Side-chain replacements in a nanobody against a tautomerase family protein

The target was a tautomerase family protein from Achromobacter insolitus, possibly a single domain of it.

Target sequence: MPHIVVHLSGQSDDAINRRVVQAVAGLTQSVLGKQLPVIAITLQHIPHDRWFIGGRPLSELGQNAFHLDISVTDETNTKAEKARYIKGRS

Starting nanobody, numbered sequentially along the chain: QVQLQESGGGLVQAGGSLRLSCTTSGLTSSINDVSWFRQAPGEEREFVGAIVLVNGNLDYADSVKGRFTISRDNAKNTFYLQMNSLKTEDTAVYYCAALRLRIGGASGWNIYWGQGTQVTVSS

Modelled complex:
């Protein structure tokens, strides 16, 4: 069963959270295709002054960030499938 | 540049219908959904509904389920909110929005808002 931790920059906003969870779930179904178990998604919110890119905080950069930590315990998903998932929307 | 423009707002009697349009440009593969929100004076922004672009899945707030329907016309780059059985509490400025989740490279997220269109439901 896929377990995904989504790290979002900034304050929690229920409407944005709902949108992000639906987007991540849709991408997971699209890429993994044959894997239709309940996808477990958790959210963590990290303040803009606590998230650094290139040594500078997001509060200075004026940017939002997000990150996905993906744990798949089913060995039928290959390394290529996981890599395609990470790149699938860029 | 992602841009969204709402149209179709107006005055309508309770029980009536209205269709809003959200004309989009610059939607890239990193845009995950197009959604509708509304805001009445002095209230916080409220989620109305959304369409997930990768699979067409629809999500609606409980307050509008069965009355509102979202659809899209890819040829016109336009999303619609069909509002039926309108109530006075549906009076608000309606906004469309696009959620961008950029995965890989410089990962990030953005939400892009239209300017809004007023819907007024009279009793």
């Amino acid at each position: 069963m896929p377990h995904i931790v989504v790290h979002l920059s900034g304050q929690s906003d229920d409407a944005i959270n709902r949108r992000v969870v639906q987007a991540v779930a849709g991408l997971t179904q699209s890429v993994l295709g044959k894997q239709l178990p309940v996808i477990a998604i958790t959210l963590q919110h990290i303040p803009h002054d606590r998230w650094f890119i290139g040594g500078r905080p997001l509060s200075e950069l004026g940017q939002n960030a997000f990150h996905l930590d993906i744990s798949v315990t089913d060995e039928t998903n290959t390394k290529a499938e996981k890599a395609r998932y990470i790149k699938g929307r860029s | 540049q992602v841009q969204l423009q709402e149209s179709g707002g107006g005055l309508v009697q309770a029980g009536g219908s209205l269709r809003l349009s959200c004309t989009t440009s610059g939607l890239t593969s990193s845009i995950n959904d197009v959604s509708w929100f509304r805001q009445a004076p002095g209230e916080e922004r409220e989620f109305v509904g959304a369409i997930v672009l990768v699979n067409g899945n629809l999500d609606y707030a409980d307050s509008v389920k069965g009355r509102f329907t979202i659809s899209r016309d890819n040829a016109k780059n336009t999303f619609y909110l069909q509002m039926n059985s309108l109530k006075t509490e549906d009076t608000a400025v309606y906004y469309c929005a696009a959620l961008r989740l950029r995965i890989g490279g410089a990962s990030g997220w953005n939400i892009y808002w239209g300017q809004g269109t007023q819907v007024t439901v009279s009793s």

Every structure and binding outcome here came from computation, and none from experiment.

Variant 1. Scoring of asparagine 57 to serine, in the binder's CDR2, placed its predicted binding level with that of the starting sequence, which served as the working design. Asn57 had only brushed Gln29 on a target helix, and the shorter Ser57 made no consistent contact. The position appeared to contribute little in this pose, so there was little to lose. Asn57 was kept.

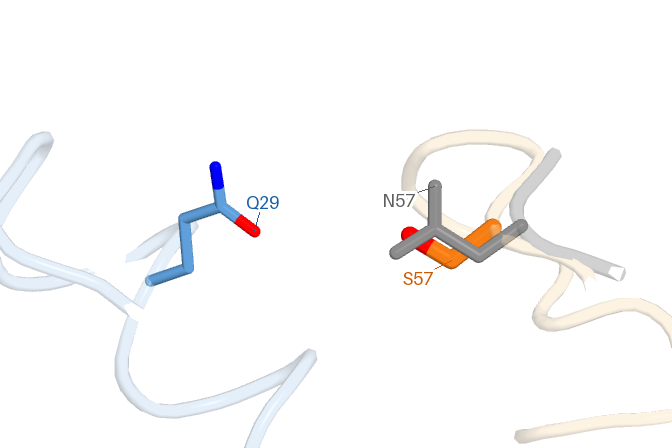
Asparagine 57 to serine beside target Gln29, with the old side chain in gray, the new one in orange and the target in blue. The close-ups each come from a single predicted structure, whose polar contacts are dashed; the description keeps to bonds found in a majority of the models.

Variant 2. With aspartate 59 to asparagine, in CDR2, predicted affinity for the target decreased. Asp59 had formed salt bridges with target Arg18 and Arg19, whereas the variant could not be placed reliably on the target. Asparagine is nearly the same size and shape as aspartate but is neutral, which suggested that the negative charge was what mattered beside these arginines. Asp59 stayed.

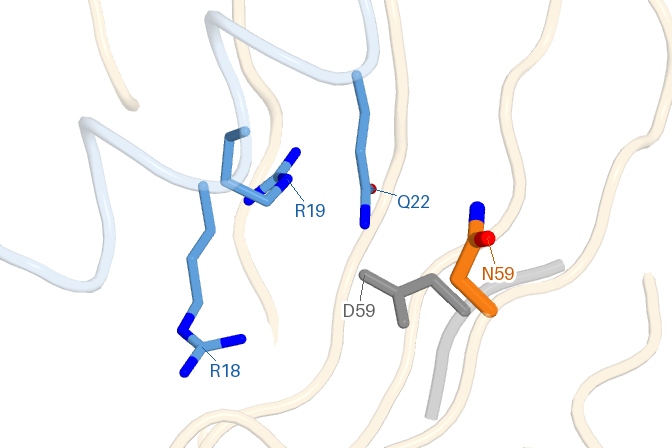
Aspartate 59 to asparagine, with target Arg18, Arg19 and Gln22.

Variant 3. The form carrying aspartate 33 to tryptophan in CDR1, with glycine 108 to isoleucine and isoleucine 111 to methionine in CDR3, performed worse in prediction than the working design. Asp33 had lain against target Arg19 and formed a salt bridge with it. Gly108 had skimmed target Asn64, Ala65 and Phe66, and Ile111 had rested on target Ile16. No dependable pose emerged for the variant. Losing an acid next to Arg19 was a plausible cause, as was added bulk at 33 or 108, but the effects could not be separated. None of the replacements was kept.

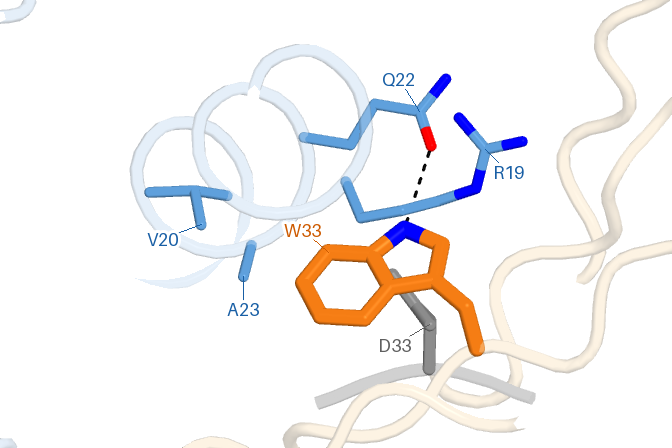
Aspartate 33 to tryptophan, with target Arg19, Val20, Gln22 and Ala23.

Variant 4. Leucine 99 to valine, in CDR3, led to predicted parity with the working design. Leu99 had packed against Arg19 and Val20 on the target helix, and the shorter valine only just reached them. Elsewhere, binder Val52 gained packing on target Gln22, while the backbone of binder Tyr60 lost its hydrogen bond to target Arg18. A smaller aliphatic side chain seemed tolerable here, perhaps because small adjustments offset the looser fit. Leu99 was retained.

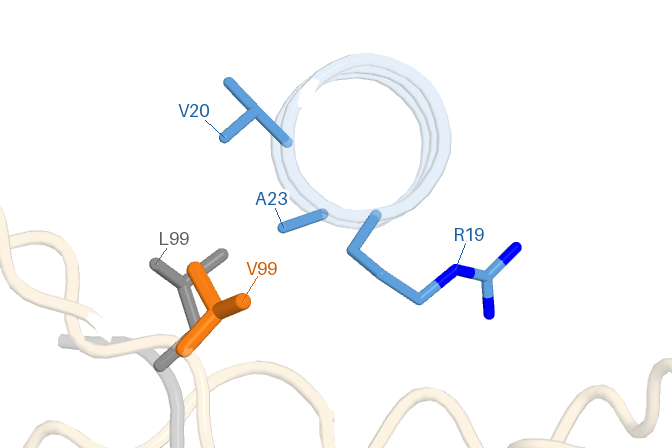
Leucine 99 to valine, with target Arg19, Val20 and Ala23.

Variant 5. Leucine 99 to tyrosine, arginine 102 to tyrosine and glycine 104 to lysine, all in CDR3, were evaluated together, and the result was predicted to bind far more loosely than the working design. Leu99 had sat against target Arg19 and Val20, while Arg102 and Gly104 had only grazed target Phe66 and Ile86, respectively. The variant had no trustworthy pose. An aromatic ring at 99 may have crowded the helix, and replacing a glycine may have restricted the loop, but no single replacement could be blamed. The set was dropped.

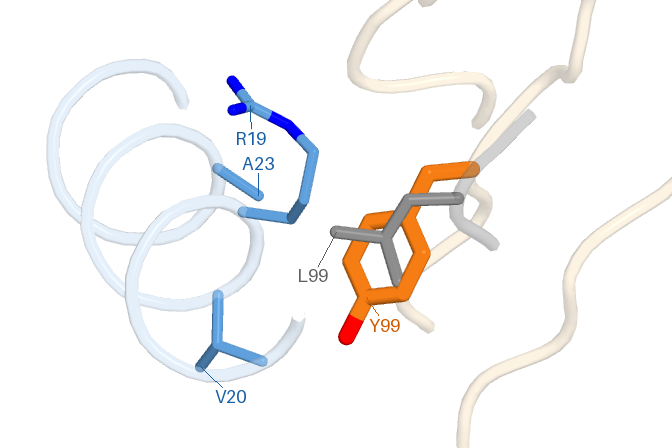
Leucine 99 to tyrosine, with target Arg19, Val20 and Ala23.

Variant 6. Leucine 99 to tryptophan, on its own, was a probable impairment of binding. Where leucine had fitted against target Arg19 and Val20, tryptophan left the binder without a well-defined placement. Since valine had been tolerated, the likely reading was that this spot had room for a compact aliphatic group but not for a broad, rigid indole. The working design was unchanged.

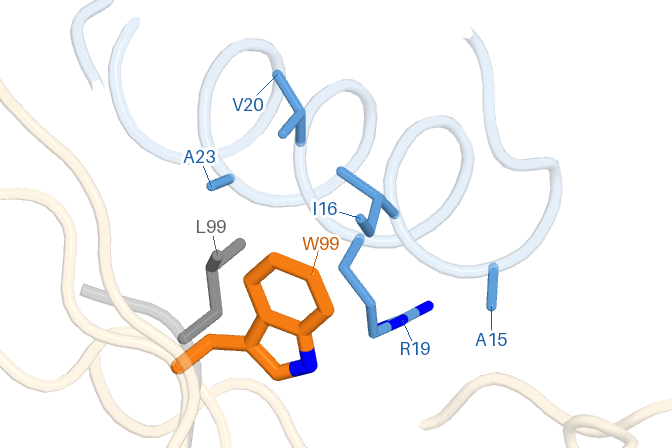
Leucine 99 to tryptophan, with target Ala15, Ile16, Arg19, Val20 and Ala23.

Variant 7. Scoring of alanine 50 to valine and valine 54 to isoleucine in CDR2, with leucine 99 to isoleucine in CDR3, placed predicted binding far below that of the working design. All the original residues had lain on the same target helix: Ala50 on Arg19, Val54 on Gly26 and Ser30, and Leu99 on Arg19 and Val20. No reliable complex was obtained. Each replacement was conservative, but those at 50 and 54 added volume where the fit may already have been close. The cause was not isolated, and the combination was discarded.

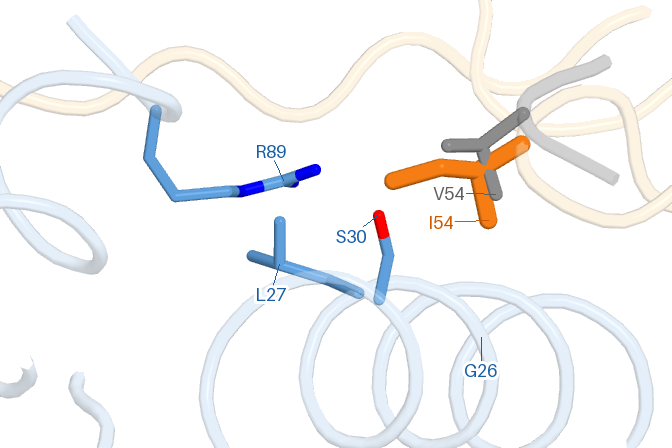
Valine 54 to isoleucine, with target Gly26, Leu27, Ser30 and Arg89.

Variant 8. With serine 107 to aspartate, in CDR3, affinity for the target was predicted to increase. Ser107 had lightly touched target Asn64, Ala65 and Phe66, and Asp107 made similarly faint contact with Gln63 and Asn64 in a target loop. The clearer change was next door, where binder Gly108 gained a backbone-to-backbone hydrogen bond with target Asn64. Aspartate often favors turns, so it may have helped by shaping CDR3 for that bond. This variant became the working design.

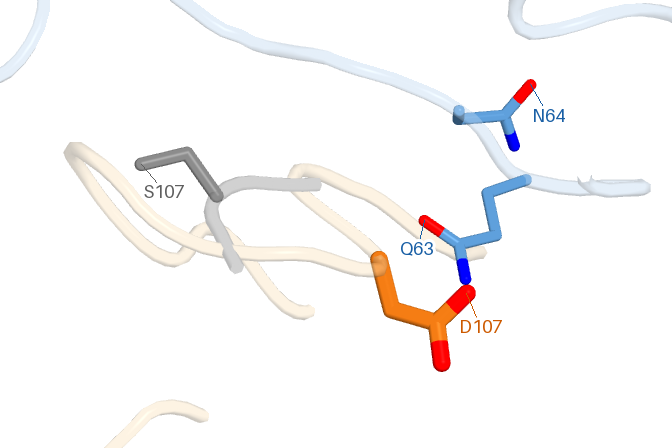
Serine 107 to aspartate, with target Gln63 and Asn64 and the old binder laid onto the new pose.

Variant 9. Against the target, the form with tryptophan 109 to threonine, in CDR3, performed far worse in prediction than the working design. Trp109 had packed among target Leu8, Ile16, Asn64 and Phe66, bridging the strands and the helix. It had also hydrogen-bonded to Ser9 and to the backbone of Ser9 and Ala65, while its own backbone bonded to Asn64. With threonine, no convincing pose remained. So small a side chain presumably could not fill this largely hydrophobic site or reach the same polar partners. Trp109 stayed.

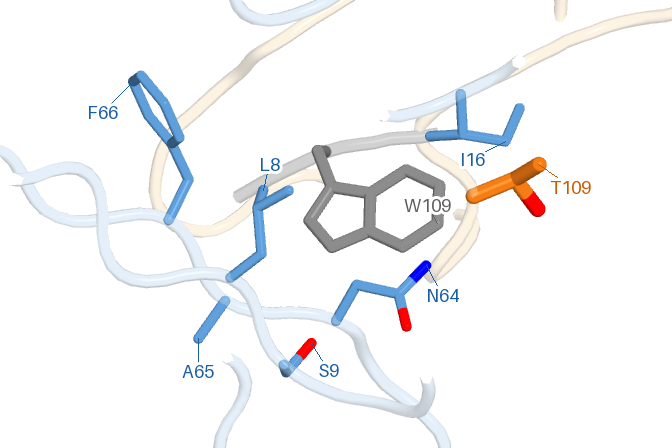
Tryptophan 109 to threonine, with target Leu8, Ser9, Ile16, Asn64, Ala65 and Phe66 and the variant laid onto the earlier design's pose.

Variant 10. Alanine 106 to leucine, in CDR3, gave about the same predicted affinity as the working design. Ala106 had made only glancing contact with target Gln63, and the longer Leu106 reached target Ile53 and packed against it. The contacts did not explain why this hydrophobic pairing brought no gain, though it may have been too peripheral to matter. Ala106 was kept.

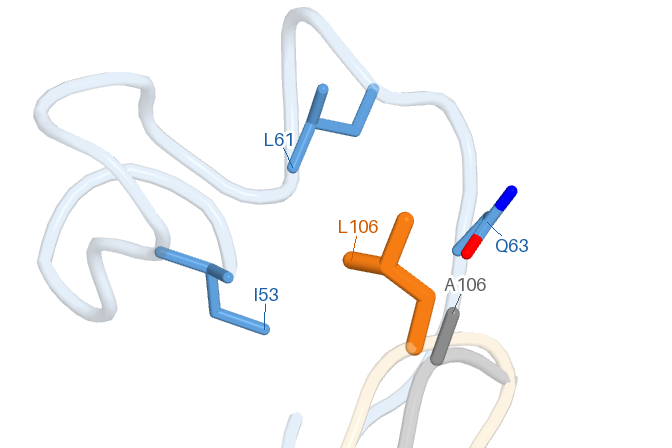
Alanine 106 to leucine, with target Ile53, Leu61 and Gln63.

Variant 11. Asparagine 57 to arginine, in CDR2, was evaluated next, and the result was predicted to bind about as tightly as the working design. In that design's model, Asn57 hydrogen-bonded to target Gln29, whereas Arg57 only brushed it. Binder Ile103 meanwhile gained packing on target Ile86. As both serine and arginine had been tolerated at 57, the contact with Gln29 seemed dispensable. The replacement was not adopted here.

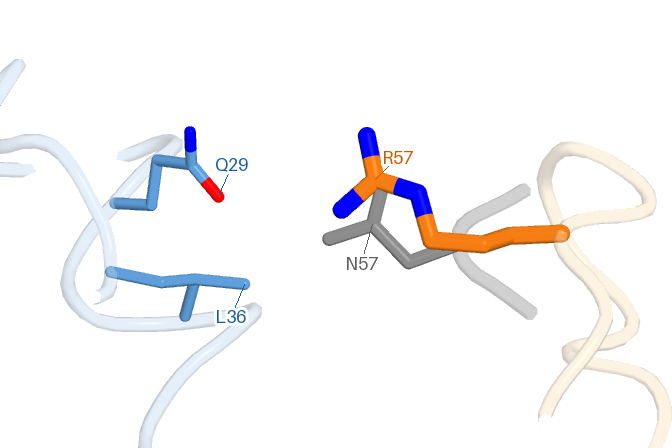
Asparagine 57 to arginine, with target Gln29 and Leu36.

Variant 12. Isoleucine 103 to asparagine, in CDR3, was a probable improvement in binding. Ile103 had simply packed on target Phe66. Asn103 kept that contact, added packing on target Ile86, and hydrogen-bonded to His67 and to the backbone of Leu68 and Ile86. Binder Val54 also gained packing on target Leu27 and Ser30, as did binder Leu101 on target Val20. An amide can both donate and accept hydrogen bonds, so it likely suited the polar groups along this target strand better than a hydrocarbon of similar size. The working design now carried Asn103 and Asp107.

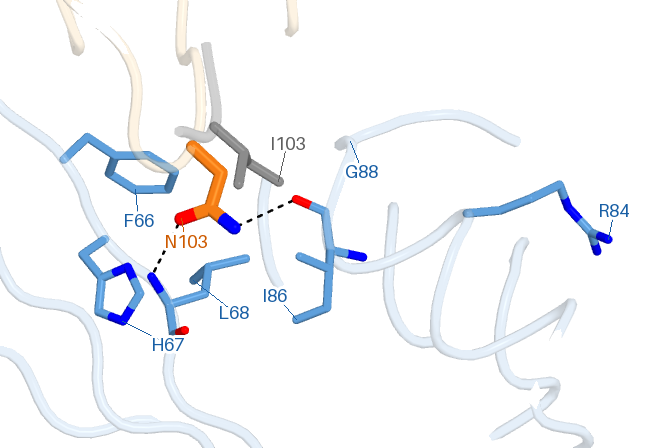
Isoleucine 103 to asparagine, with target Phe66, His67, Leu68, Arg84, Ile86 and Gly88.

Variant 13. Scoring of asparagine 103 to serine, aspartate 107 back to serine and tryptophan 109 to phenylalanine, all in CDR3, placed predicted binding below that of the working design. Ser103 lost the hydrogen bonds of Asn103 and only skimmed target Phe66, Arg89 and Ser90. Ser107, like Asp107, lightly touched target Gln63 and Asn64. Phe109 still packed on target Leu8, Asn64 and Phe66 and kept the backbone bond to Asn64, but it no longer engaged Ile16 or Ser9, consistent with a smaller ring lacking an NH donor. Binder Asn32 and Leu101 also lost their packing on target Ala23 and Val20, respectively. The decline could not be apportioned, and all three replacements were rejected.

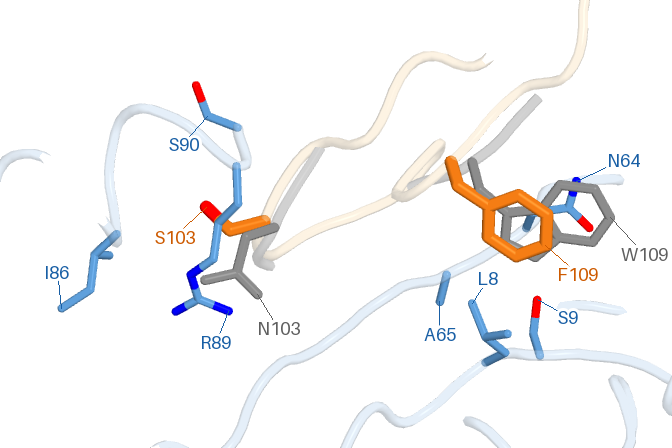
Tryptophan 109 to phenylalanine and asparagine 103 to serine, with target Leu8, Ser9, Asn64, Ala65, Ile86, Arg89 and Ser90.

Variant 14. With tryptophan 109 to arginine, predicted affinity fell sharply. The packing of Trp109 on target Leu8, Ile16, Asn64 and Phe66 and its hydrogen bonds gave way to a faint touch on Asn64. The backbone of binder Gly108 gained a bond to Asn64, but binder Asn32, Val54 and Tyr60 lost their contacts with target Ala23, Ser30 and Arg18, respectively. Arginine is long and can donate hydrogen bonds, yet its flexible, charged side chain was apparently a poor match for a site lined with nonpolar residues. Trp109 was retained.

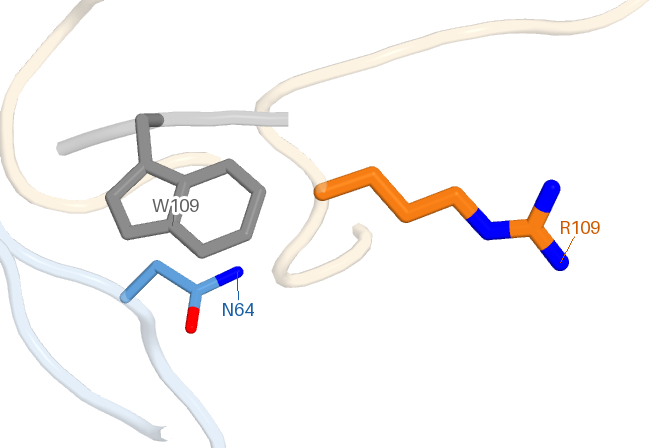
Tryptophan 109 to arginine, with target Asn64 and the old binder laid onto the new pose.

Variant 15. Against the target, the form with leucine 101 to alanine, in CDR3, performed worse in prediction than the working design. Leu101 had spanned target Val20 on the helix and Phe66 on the strand, and Ala101 reached only Phe66. Binder Asn103 shifted its packing from target Phe66 to His67 and lost its bond to the Ile86 backbone, while binder Val54 came away from target Ser30. The leucine thus seemed both to fill hydrophobic space and to steady the neighboring part of the loop. It was kept.

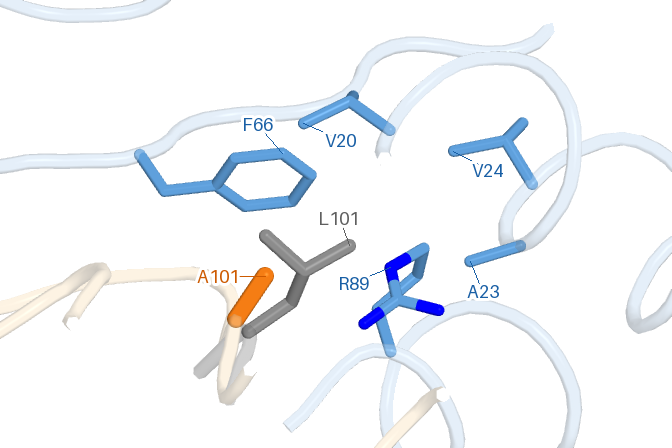
Leucine 101 to alanine, with target Val20, Ala23, Val24, Phe66 and Arg89.

Variant 16. Asparagine 57 to arginine in CDR2, with leucine 99 to isoleucine and isoleucine 111 to leucine in CDR3, led to a predicted affinity gain. Position 57 exchanged its hydrogen bond with target Gln29 for packing and a hydrogen bond with Gln22, further along the helix. Ile99 still packed on target Arg19 and Val20, and Leu111 still packed on Ile16. Binder Asn32, Phe47 and Val54 lost their packing on target Ala23, Arg18 and Ser30, respectively. The swaps between isomers may have refined the fit while the long arginine found a new partner. However, Arg57 alone had been neutral in an earlier background, and Ile99 had been part of the much weaker prediction for variant 7, so the credit belonged only to the combination. All three entered the working design.

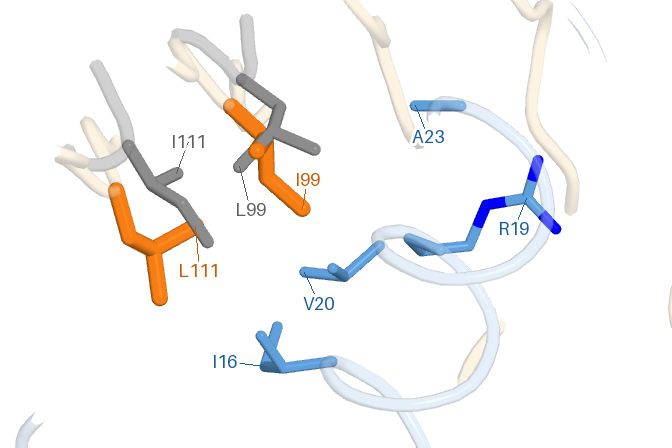
Leucine 99 to isoleucine and isoleucine 111 to leucine, with target Ile16, Arg19, Val20 and Ala23.

Variant 17. Tryptophan 109 to arginine was evaluated in this new background, and the result was predicted to bind more loosely than the working design. Trp109 had packed on target Leu8, Ile16, Asn64, Ala65 and Phe66 and bonded to Ser9 and Asn64, whereas Arg109 merely grazed Gln63. Binder Leu101 and Asn103 both left target Phe66, and Asn103 lost its bond to the Leu68 backbone. New packing of binder Phe37 on target Ile16, and of Leu101 on target Ala23 and Val24, evidently did not compensate. Without the indole, CDR3 seemed to lose its hold on the strand. Trp109 stayed.

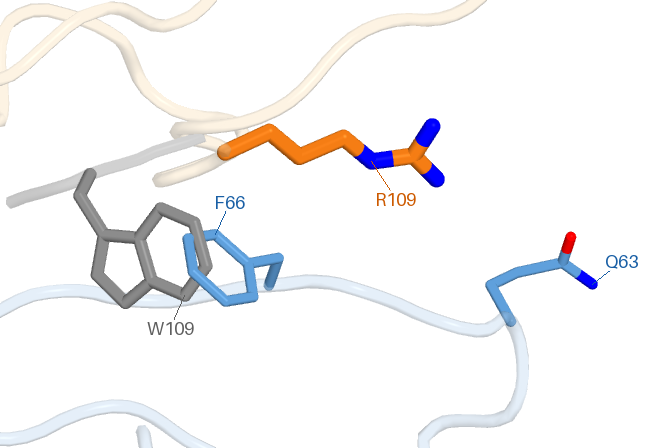
Tryptophan 109 to arginine, with target Gln63 and Phe66 and the old binder laid onto the new pose.

The best design overall was variant 16, which differed from the start at Arg57, Ile99, Asn103, Asp107 and Leu111. It was predicted to bind far better than the starting nanobody, and its interface was modelled with confidence.

Final sequence: QVQLQESGGGLVQAGGSLRLSCTTSGLTSSINDVSWFRQAPGEEREFVGAIVLVNGRLDYADSVKGRFTISRDNAKNTFYLQMNSLKTEDTAVYYCAAIRLRNGGADGWNLYWGQGTQVTVSS

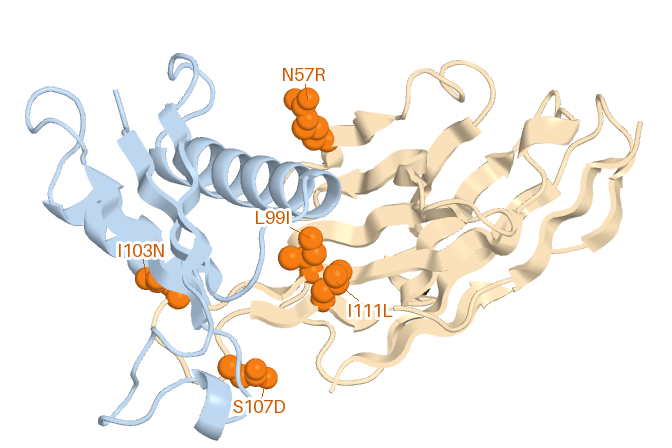
The whole final complex, with the target in pale blue, the binder in pale orange and the side chains that differ from the start as orange spheres.

The predictions favored a binder that gripped both the target helix around Arg19 and the neighboring strand around Phe66. On the helix, they favored acids at binder positions 33 and 59, paired with Arg19, although only the charge at 59 was tested alone. Compact aliphatic residues suited 99 and 111, against target Arg19, Val20 and Ile16. Binder Phe37, Phe47, Ala50, Val52 and Val54 completed the packing along this helix. Position 57 was permissive, with arginine reaching target Gln22 in the best combination.

On the strand side, the predictions most clearly favored tryptophan at 109, which combined broad packing on target Leu8, Ile16 and Phe66 with hydrogen bonding to Ser9. They also favored leucine over alanine at 101, asparagine at 103 to bond with the target's Leu68 backbone, and aspartate at 107, next to the Gly108 backbone bond with target Asn64. Extra hydrophobic contact at 106 brought no predicted benefit. The changes to avoid, on these predictions, were neutralizing Asp59, putting a large aromatic at 99, shortening Leu101 and placing a small or charged side chain at 109. Added bulk at 33, 50, 54, 104 or 108 was also suspect, but had been seen only in combination with other replacements.